Q: An arginine on one strand of the target, a YdhG-like domain-containing protein, reaches toward acidic side chains on a helical minibinder. What surrounds it, given these sequences?

Target: MDEVAEFLAKVEPPRRHAEASELDALFRKVTGWQPRFYKGGMLGYGRYDYTYASGRSGSTFATGFAPRKAKLSIYIMPGYANFDPILARLGKHSKGKSCLYLNKLADADTDVLAELVRAGLKDLNGHWPVQPT

Starting binder: QLSKKEAEKILAKHIENGGKLSDEMLDFIENRSTEFLIAFIFYLNGKITAEEFVDDNYYEAKAFVEEFLR

A model of the two together, with the target as the first chain:
């Protein structure tokens, strides 16, 4: 069962479906990894083990996106504080605490977005070993 | 005021009902901290229990329950 293909096929509206497919292709190309579907409507690429202060741990995706109706969430772990020079070249976007938001994919320079994903993975790997999906 | 045990029960019920997240719920989760986002993903995907999630993220989990699930 290919949960990723099922998820992508259900993304609405058609323009968001096309954008999600393009983002999946971009993330596959940049990372060299396959996506995994995460409950909550996210595609994740790569993985790392995260340990809480309590000692609990688990595996989560290293980078990814969620194609939401009103916007695209782009996940750069552990965050965006150190990426302002790249973000300044990206095009129209906004930031949350834990992700980047694009209203539409056309607002972003996709080469700069690929650069951001690479920089985020490099930074994450300095904190936690990053592994293929 | 919502107790720890009440929050745990309500969160567990939400997962039993499919764990669906509206855009507003996702905005909340994505705008607290990276640690809370990771914890919520773990919780949604069965990596930690509602009790463990609330133990690690008491104020954010409680606020989420009060705003969206109560």
């Amino acid at each position: 069962m290919d949960e990723v293909a099922e998820f992508l096929a259900k993304v609405e509206p058609p323009r968001r479906h096309a954008e999600a497919s393009e983002l999946d292709a971009l993330f596959r190309k940049v990372t060299g990894w396959q996506p995994r579907f995460y409950k909550g409507g996210m595609l994740g690429y790569g993985r790392y083990d995260y340990t809480y202060a309590s000692g609990r741990s688990g595996s989560t995706f290293a980078t990814g996106f969620a194609p939401r109706k009103a916007k695209l969430s782009i996940y750069i772990m552990p965050g965006y504080a150190n990426f302002d020079p790249i973000l300044a070249r990206l095009g129209k976007h906004s930031k949350g605490k834990s992700c980047l938001y694009l209203n539409k994919l056309a607002d972003a320079d996709t080469d700069v977005l690929a650069e951001l994903v690479r920089a985020g993975l490099k930074d994450l790997n300095g904190h936690w070993p990053v592994q293929p999906t | 005021q919502l107790s720890k045990k009440e929050a745990e029960k309500i969160l567990a019920k939400h997962i039993e009902n499919g764990g669906k997240l509206s855009d507003e719920m996702l905005d909340f989760i994505e705008n607290r901290s990276t640690e809370f986002l990771i914890a919520f993903i773990f919780y949604l995907n069965g990596k930690i229990t509602a009790e463990e999630f609330v133990d690690d993220n008491y104020y954010e989990a409680k606020a989420f329950v009060e705003e969206f699930l109560r």

A: That is target Arg56, on a surface of tyrosine-rich strands and loops bearing Arg68 and several lysines. The binder meets it with helices 2, 3 and 4. All structures and outcomes here are computed predictions, plausible but untested by experiment. Each variant is compared with the reference, the best design so far.

Q: Binder Glu35, in helix 3, rests against target Tyr52. What does Glu35Asp do?

A: The modelled interface is about as good as before, so the reference stays. The shorter acid contacts and hydrogen-bonds to target Tyr50 instead, apparently an even trade.

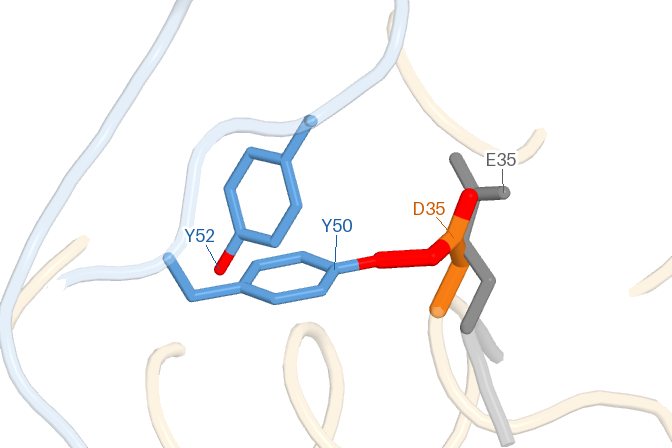
Glu35Asp near target Tyr50 and Tyr52, with the old side chain gray, the new one orange and target residues blue. The close-ups each come from a single predicted structure, whose polar contacts are dashed; the discussion ignores those that don't recur across predictions.

Q: What about Glu30Asn + Glu52Gly? Glu30, in helix 2, forms a salt bridge with target Arg68 and hydrogen bonds with Ser73, Tyr75 and Tyr101. Glu52, in helix 4, pairs with target Arg56.

A: The pair is predicted to destabilize the complex greatly, and no reliable binding arrangement emerges. Removing acids that face arginines is a plausible cause, though neither change is isolated.

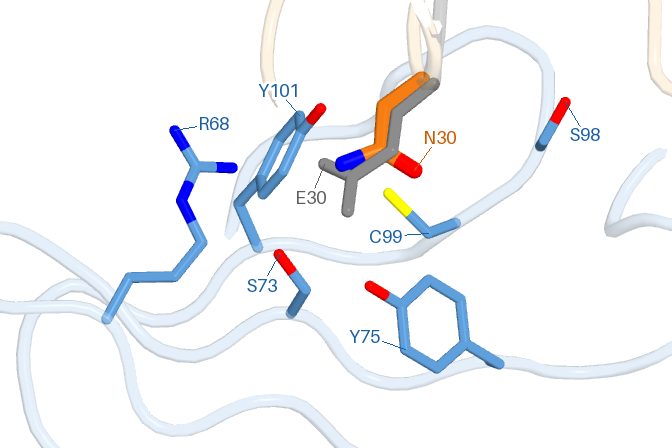
Glu30Asn, overlaid on the reference pose, near target Arg68, Ser73, Tyr75 and Tyr101.

Q: In helix 2, Asp23 pairs with target Arg68, while Arg32 only grazes target Lys97. How does Asp23Trp + Arg32Trp fare?

A: It is expected to hurt badly, leaving the binder's placement uncertain. The lost salt bridge or the bulk of either tryptophan could be responsible.

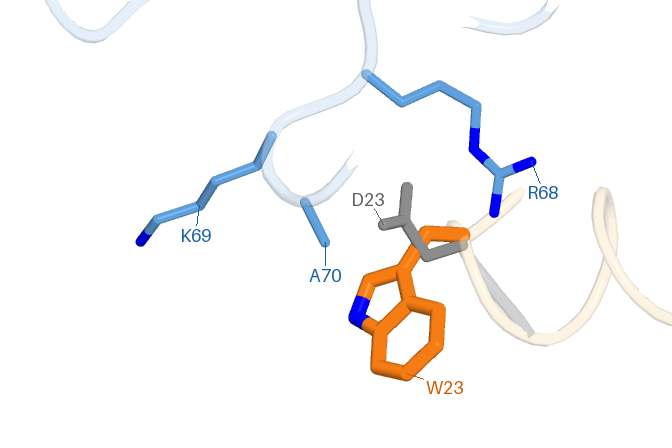
Asp23Trp, overlaid on the reference pose, near target Arg68, Lys69 and Ala70.

Q: And Glu52Phe alone, replacing that acid beside target Arg56?

A: The modelled interface deteriorates sharply, with no dependable pose to inspect. A neutral ring cannot form a salt bridge, which suggests that this charge pair helps anchor the starting design.

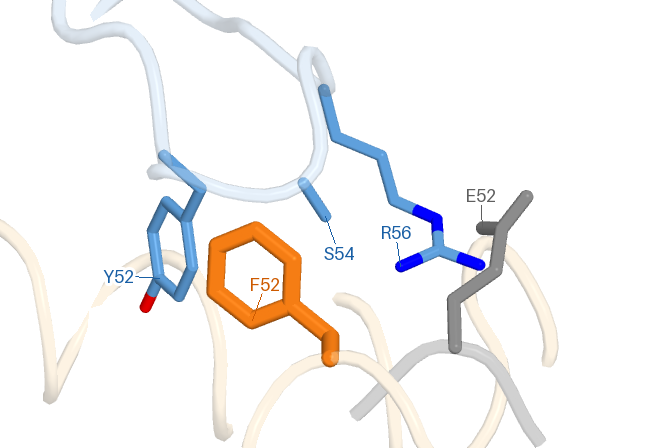
Glu52Phe, overlaid on the reference pose, near target Tyr52, Ser54 and Arg56.

Q: In helix 3, Thr34 hydrogen-bonds to the backbone of target Pro78, and Leu44 leans on target Lys39. What comes of Thr34Val + Leu44Trp?

A: Predicted stability is essentially unchanged, and neither change is kept. Valine gives up the hydrogen bond and touches target Ser98, while tryptophan still meets Lys39. Both may be tolerated, or their effects may cancel.

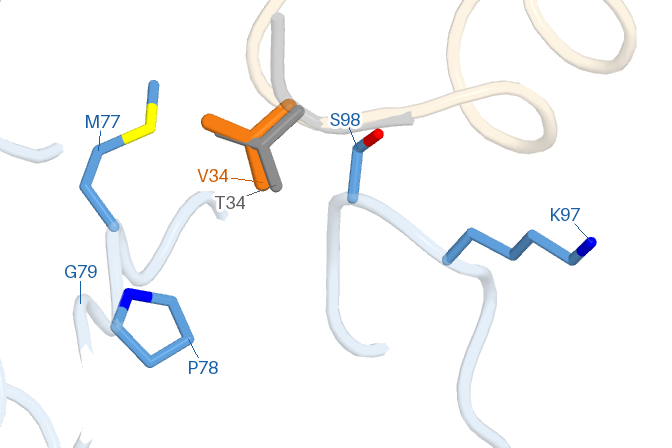
Thr34Val near target Met77, Pro78 and Ser98.

Q: Ala39, also in helix 3, touches target Tyr52 and hydrogen-bonds to it through its own backbone. What about Ala39Thr?

A: It is expected to make little difference, and the reference stands. Threonine keeps the packing without the hydrogen bond, and binder Leu37 gains contact with target Met77, perhaps compensating.

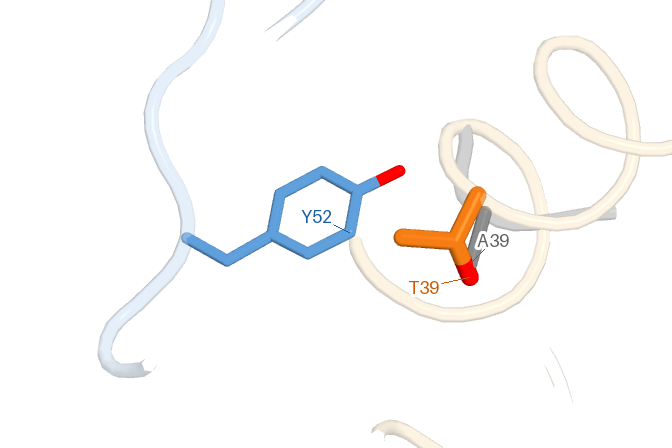
Ala39Thr beside target Tyr52.

Q: What happens with Glu35Gln + Glu52Tyr, where the old residues meet target Tyr52 and Arg56, respectively?

A: A large destabilization is predicted, and the binder cannot be placed with confidence. Glutamine's share is unknown, but the result resembles Glu52Phe, again pointing to the lost acid at position 52.

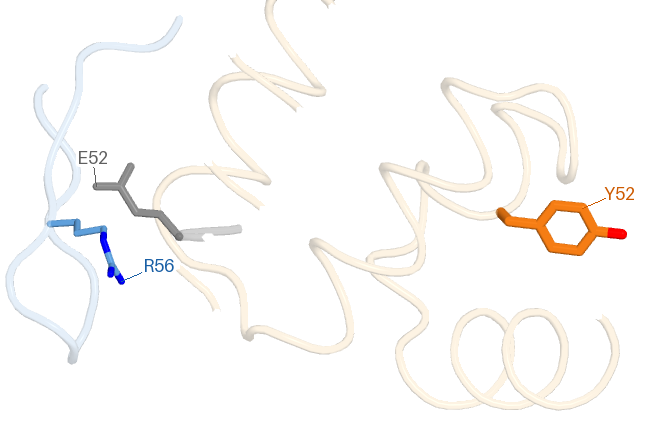
Glu52Tyr, overlaid on the reference pose, beside target Arg56.

Q: Suppose Glu52Arg reverses the charge facing target Arg56?

A: That is expected to hurt. The new arginine still touches Arg56, putting positive charges together, and binder Phe42 loses contact with target Tyr52. Losing the salt bridge probably matters, though the contacts do not explain why arginine costs less than phenylalanine.

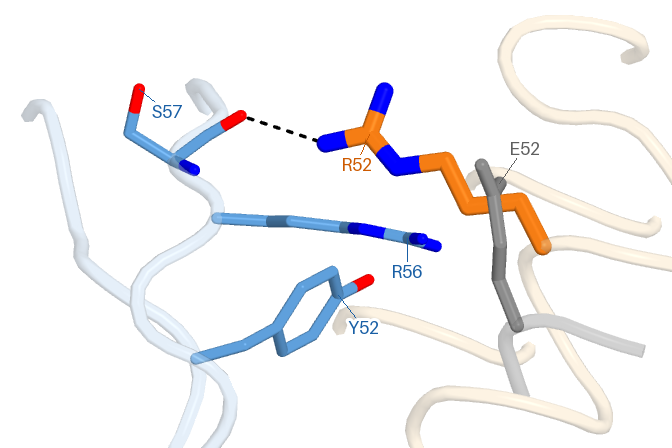
Glu52Arg near target Tyr52, Arg56 and Ser57.

Q: Phe42, in helix 3, lies across target Tyr52, Gly58, Ser59 and Thr60. What does Phe42Glu do?

A: The modelled interface improves greatly, and this variant becomes the reference. Glu42 forms a salt bridge with target Arg56, packs against Tyr50, and hydrogen-bonds to Tyr50 and the Ser59 backbone. The carboxylate seems to satisfy polar groups that a phenyl ring cannot. Elsewhere, binder Asp23 trades target Arg68 for the Lys69 backbone, and binder Glu35 gains a hydrogen bond to target Tyr80.

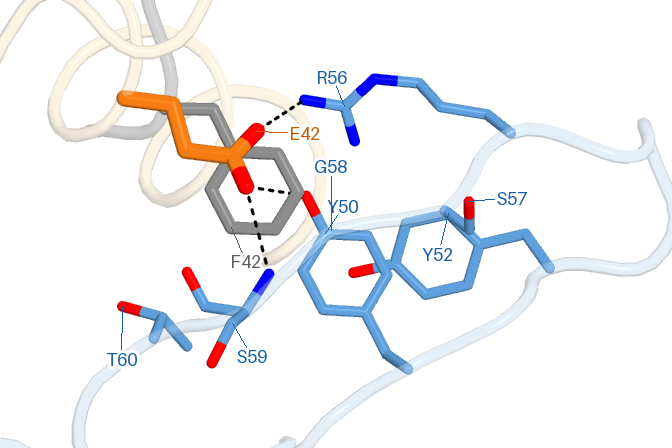
Phe42Glu among target Tyr50, Tyr52, Arg56 and Ser59.

Q: Binder Ala39 now just brushes target Arg56. How does Ala39Asp compare?

A: It is predicted to destabilize the complex, despite a salt bridge to Arg56 and a hydrogen bond to target Tyr52. Crowding another acid near binder Glu42 may be costly, and binder Lys47 also comes close to the like-charged target Arg36.

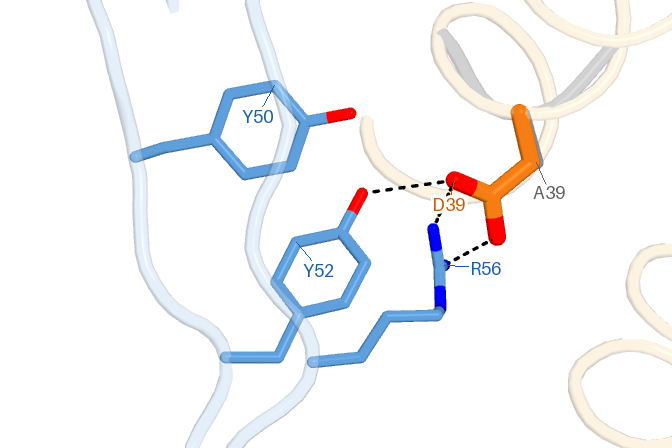
Ala39Asp near target Tyr50, Tyr52 and Arg56.

Q: In helix 2, Asn31 packs against and hydrogen-bonds to target Tyr101, and Arg32 skims target Lys97. What about Asn31Glu + Arg32Tyr?

A: Together they are expected to hurt. Glu31 keeps the hydrogen bond but not the packing, Tyr32 hardly engages, and binder Asp56 loses its salt bridge to target Arg56. Those losses may explain it, but neither change can be singled out.

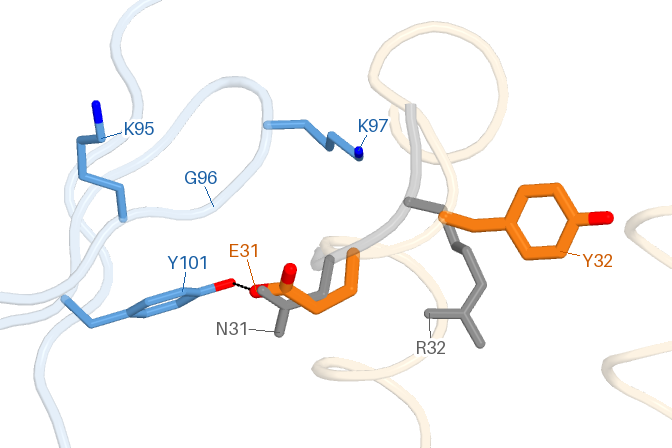
Asn31Glu + Arg32Tyr near target Lys97 and Tyr101.

Q: And Glu30Pro + Glu35Asp? Glu30 engages target Arg68, Ser73, Tyr75, Cys99 and Tyr101, while Glu35 meets target Tyr52 and Tyr80.

A: The modelled interface deteriorates severely. Proline still touches target Tyr75 and Cys99 but lacks the salt bridge and side-chain hydrogen bonds, and Asp35 finds no lasting partner. Proline may also distort helix 2. Glu35Asp is neutral in the starting design, but with the Tyr80 bond to lose, it could contribute here.

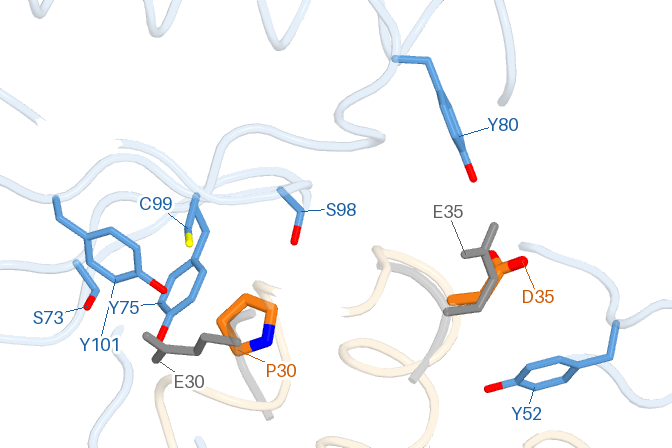
Glu30Pro + Glu35Asp near target Tyr52, Ser73, Tyr75 and Tyr80.

Q: What does Glu42Arg do to the binder's links with target Tyr50, Arg56 and Ser59?

A: It is predicted to destabilize the complex strongly. Hydrogen bonds to Tyr50 and the Ser59 backbone survive, but the salt bridge disappears and the binder shifts. Negative charge therefore seems central at position 42, beyond hydrogen bonding alone.

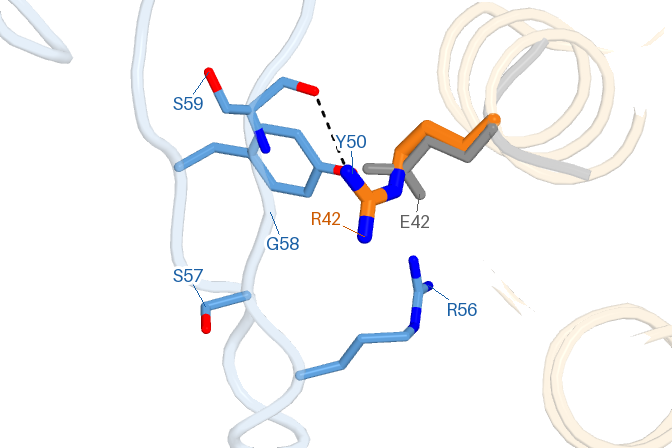
Glu42Arg near target Tyr50, Arg56 and Ser59.

Q: Leu26, in helix 2, lies against target Arg68. What follows from Leu26Glu?

A: The modelled interface deteriorates. Glu26 adds a salt bridge to Arg68, but binder Asp23 lets go of target Lys69, and binder Asn31 of target Tyr101. The new pair apparently comes at the expense of other contacts along the helix.

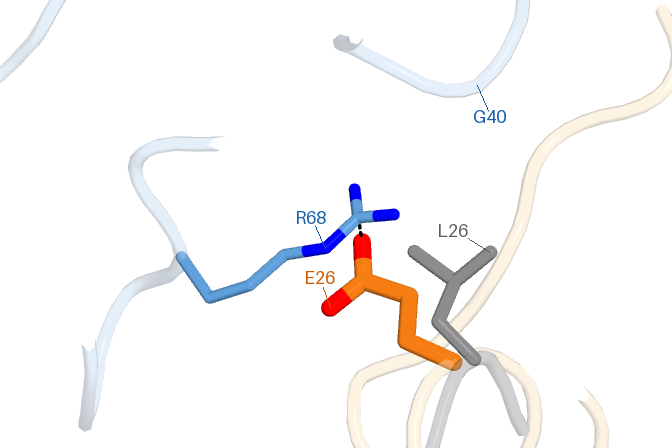
Leu26Glu near target Gly40 and Arg68.

Q: How about Glu35Val, where the glutamate touches target Tyr52 and hydrogen-bonds to Tyr80?

A: Valine is expected to hurt. It retains the Tyr52 contact, but its side chain cannot hydrogen-bond, suggesting that the polar link to Tyr80 is useful in this reference.

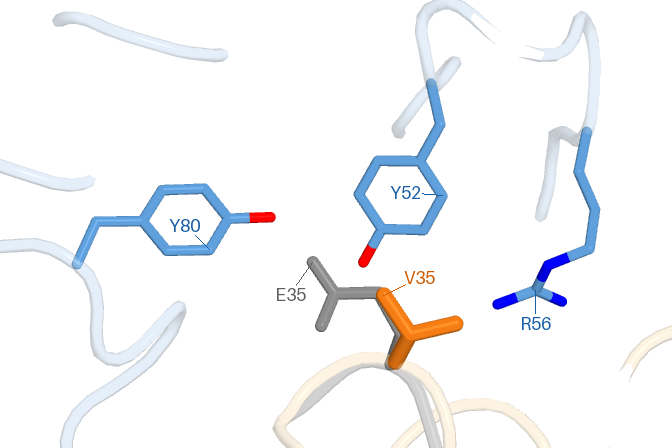
Glu35Val near target Tyr52, Arg56 and Tyr80.

Q: Binder Asp23 hydrogen-bonds to the backbone of target Lys69. What does Asp23Trp do by itself?

A: The prediction is a large loss of stability. Tryptophan makes no steady target contact, and the bond from binder Glu35 to target Tyr80 also goes. A small hydrogen-bond acceptor probably fits this target loop much better than a bulky ring.

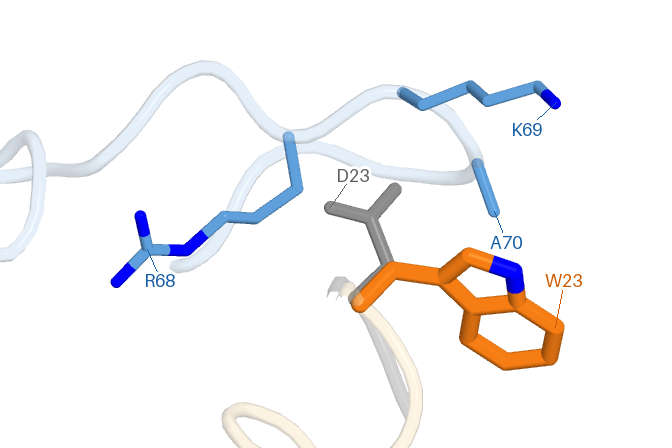
Asp23Trp near target Arg68, Lys69 and Ala70.

Q: What about Leu26Phe + Asp56Glu? Leu26 touches target Arg68, and Asp56, in helix 4, forms a salt bridge with target Arg56.

A: The pair is expected to help, and both changes enter the reference. Phe26 reaches target Gly40 as well as Arg68, while Glu56 touches target Arg56 without the salt bridge. Binder Asp23 gains a hydrogen bond to the target's Ala70 backbone, and binder Glu30 to target Tyr101. The broader ring may seat helix 2 better, but the credit cannot be divided.

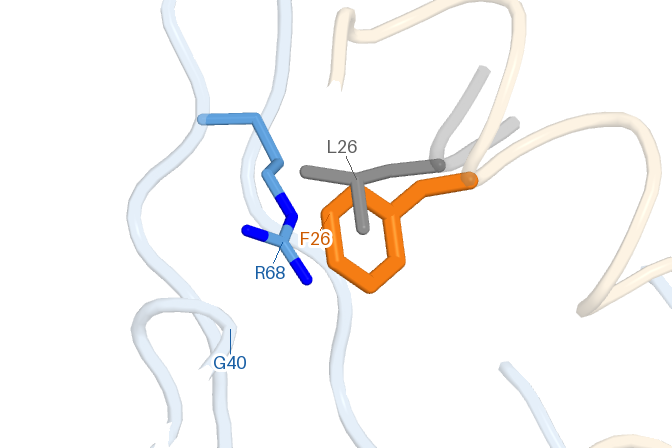
Leu26Phe near target Gly40 and Arg68.

Q: Binder Thr34 nestles against target Pro78 and Ser98, hydrogen-bonding to each. What does Thr34Asn do?

A: It is predicted to destabilize the complex. Asparagine keeps hydrogen bonds to both and reaches target Tyr80 and Lys97, but binder Glu30 loses its salt bridge to target Arg68. That loss may outweigh the local gains.

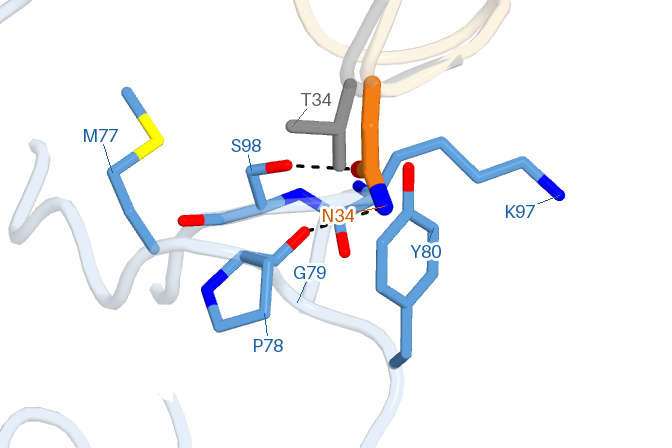
Thr34Asn near target Pro78, Tyr80, Lys97 and Ser98.

Q: Which design comes out best overall?

A: The one carrying Leu26Phe + Phe42Glu + Asp56Glu, whose modelled interface is confidently placed and greatly improved over the start.

Final binder: QLSKKEAEKILAKHIENGGKLSDEMFDFIENRSTEFLIAFIEYLNGKITAEEFVDENYYEAKAFVEEFLR

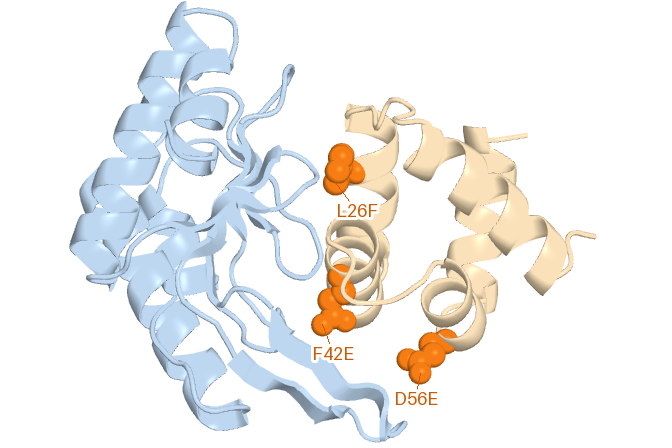
The final complex, with the target pale blue, the binder pale orange and the side chains from Leu26Phe + Phe42Glu + Asp56Glu as orange spheres.

Q: What does this target want from a binder?

A: The predictions favor precisely placed acids. The clearest is binder Glu42, facing target Arg56, Tyr50 and Ser59. They also favor a small acid at binder position 23 for the target's Lys69 loop, and glutamate at 35 to reach target Tyr80. Binder Glu30 appears important around target Arg68 and Tyr75, though it changes only in pairs. Binder Glu52 matters in the starting design and is worth keeping, although it is not among the final contacts.

Nonpolar side chains supply packing: binder Leu37 on target Tyr75, Ile38 on target Tyr50 and Thr60, and Ile41 on target Met42 and Phe61, none of them varied. In the binder, phenylalanine at 26 is favored together with glutamate at 56, and threonine over asparagine at 34.

The predictions disfavor positive charge facing target Arg56 and aromatic rings at binder positions 23, 42 and 52. They also disfavor extra acids at 26 and 39, where a new salt bridge forms and the modelled interface still deteriorates.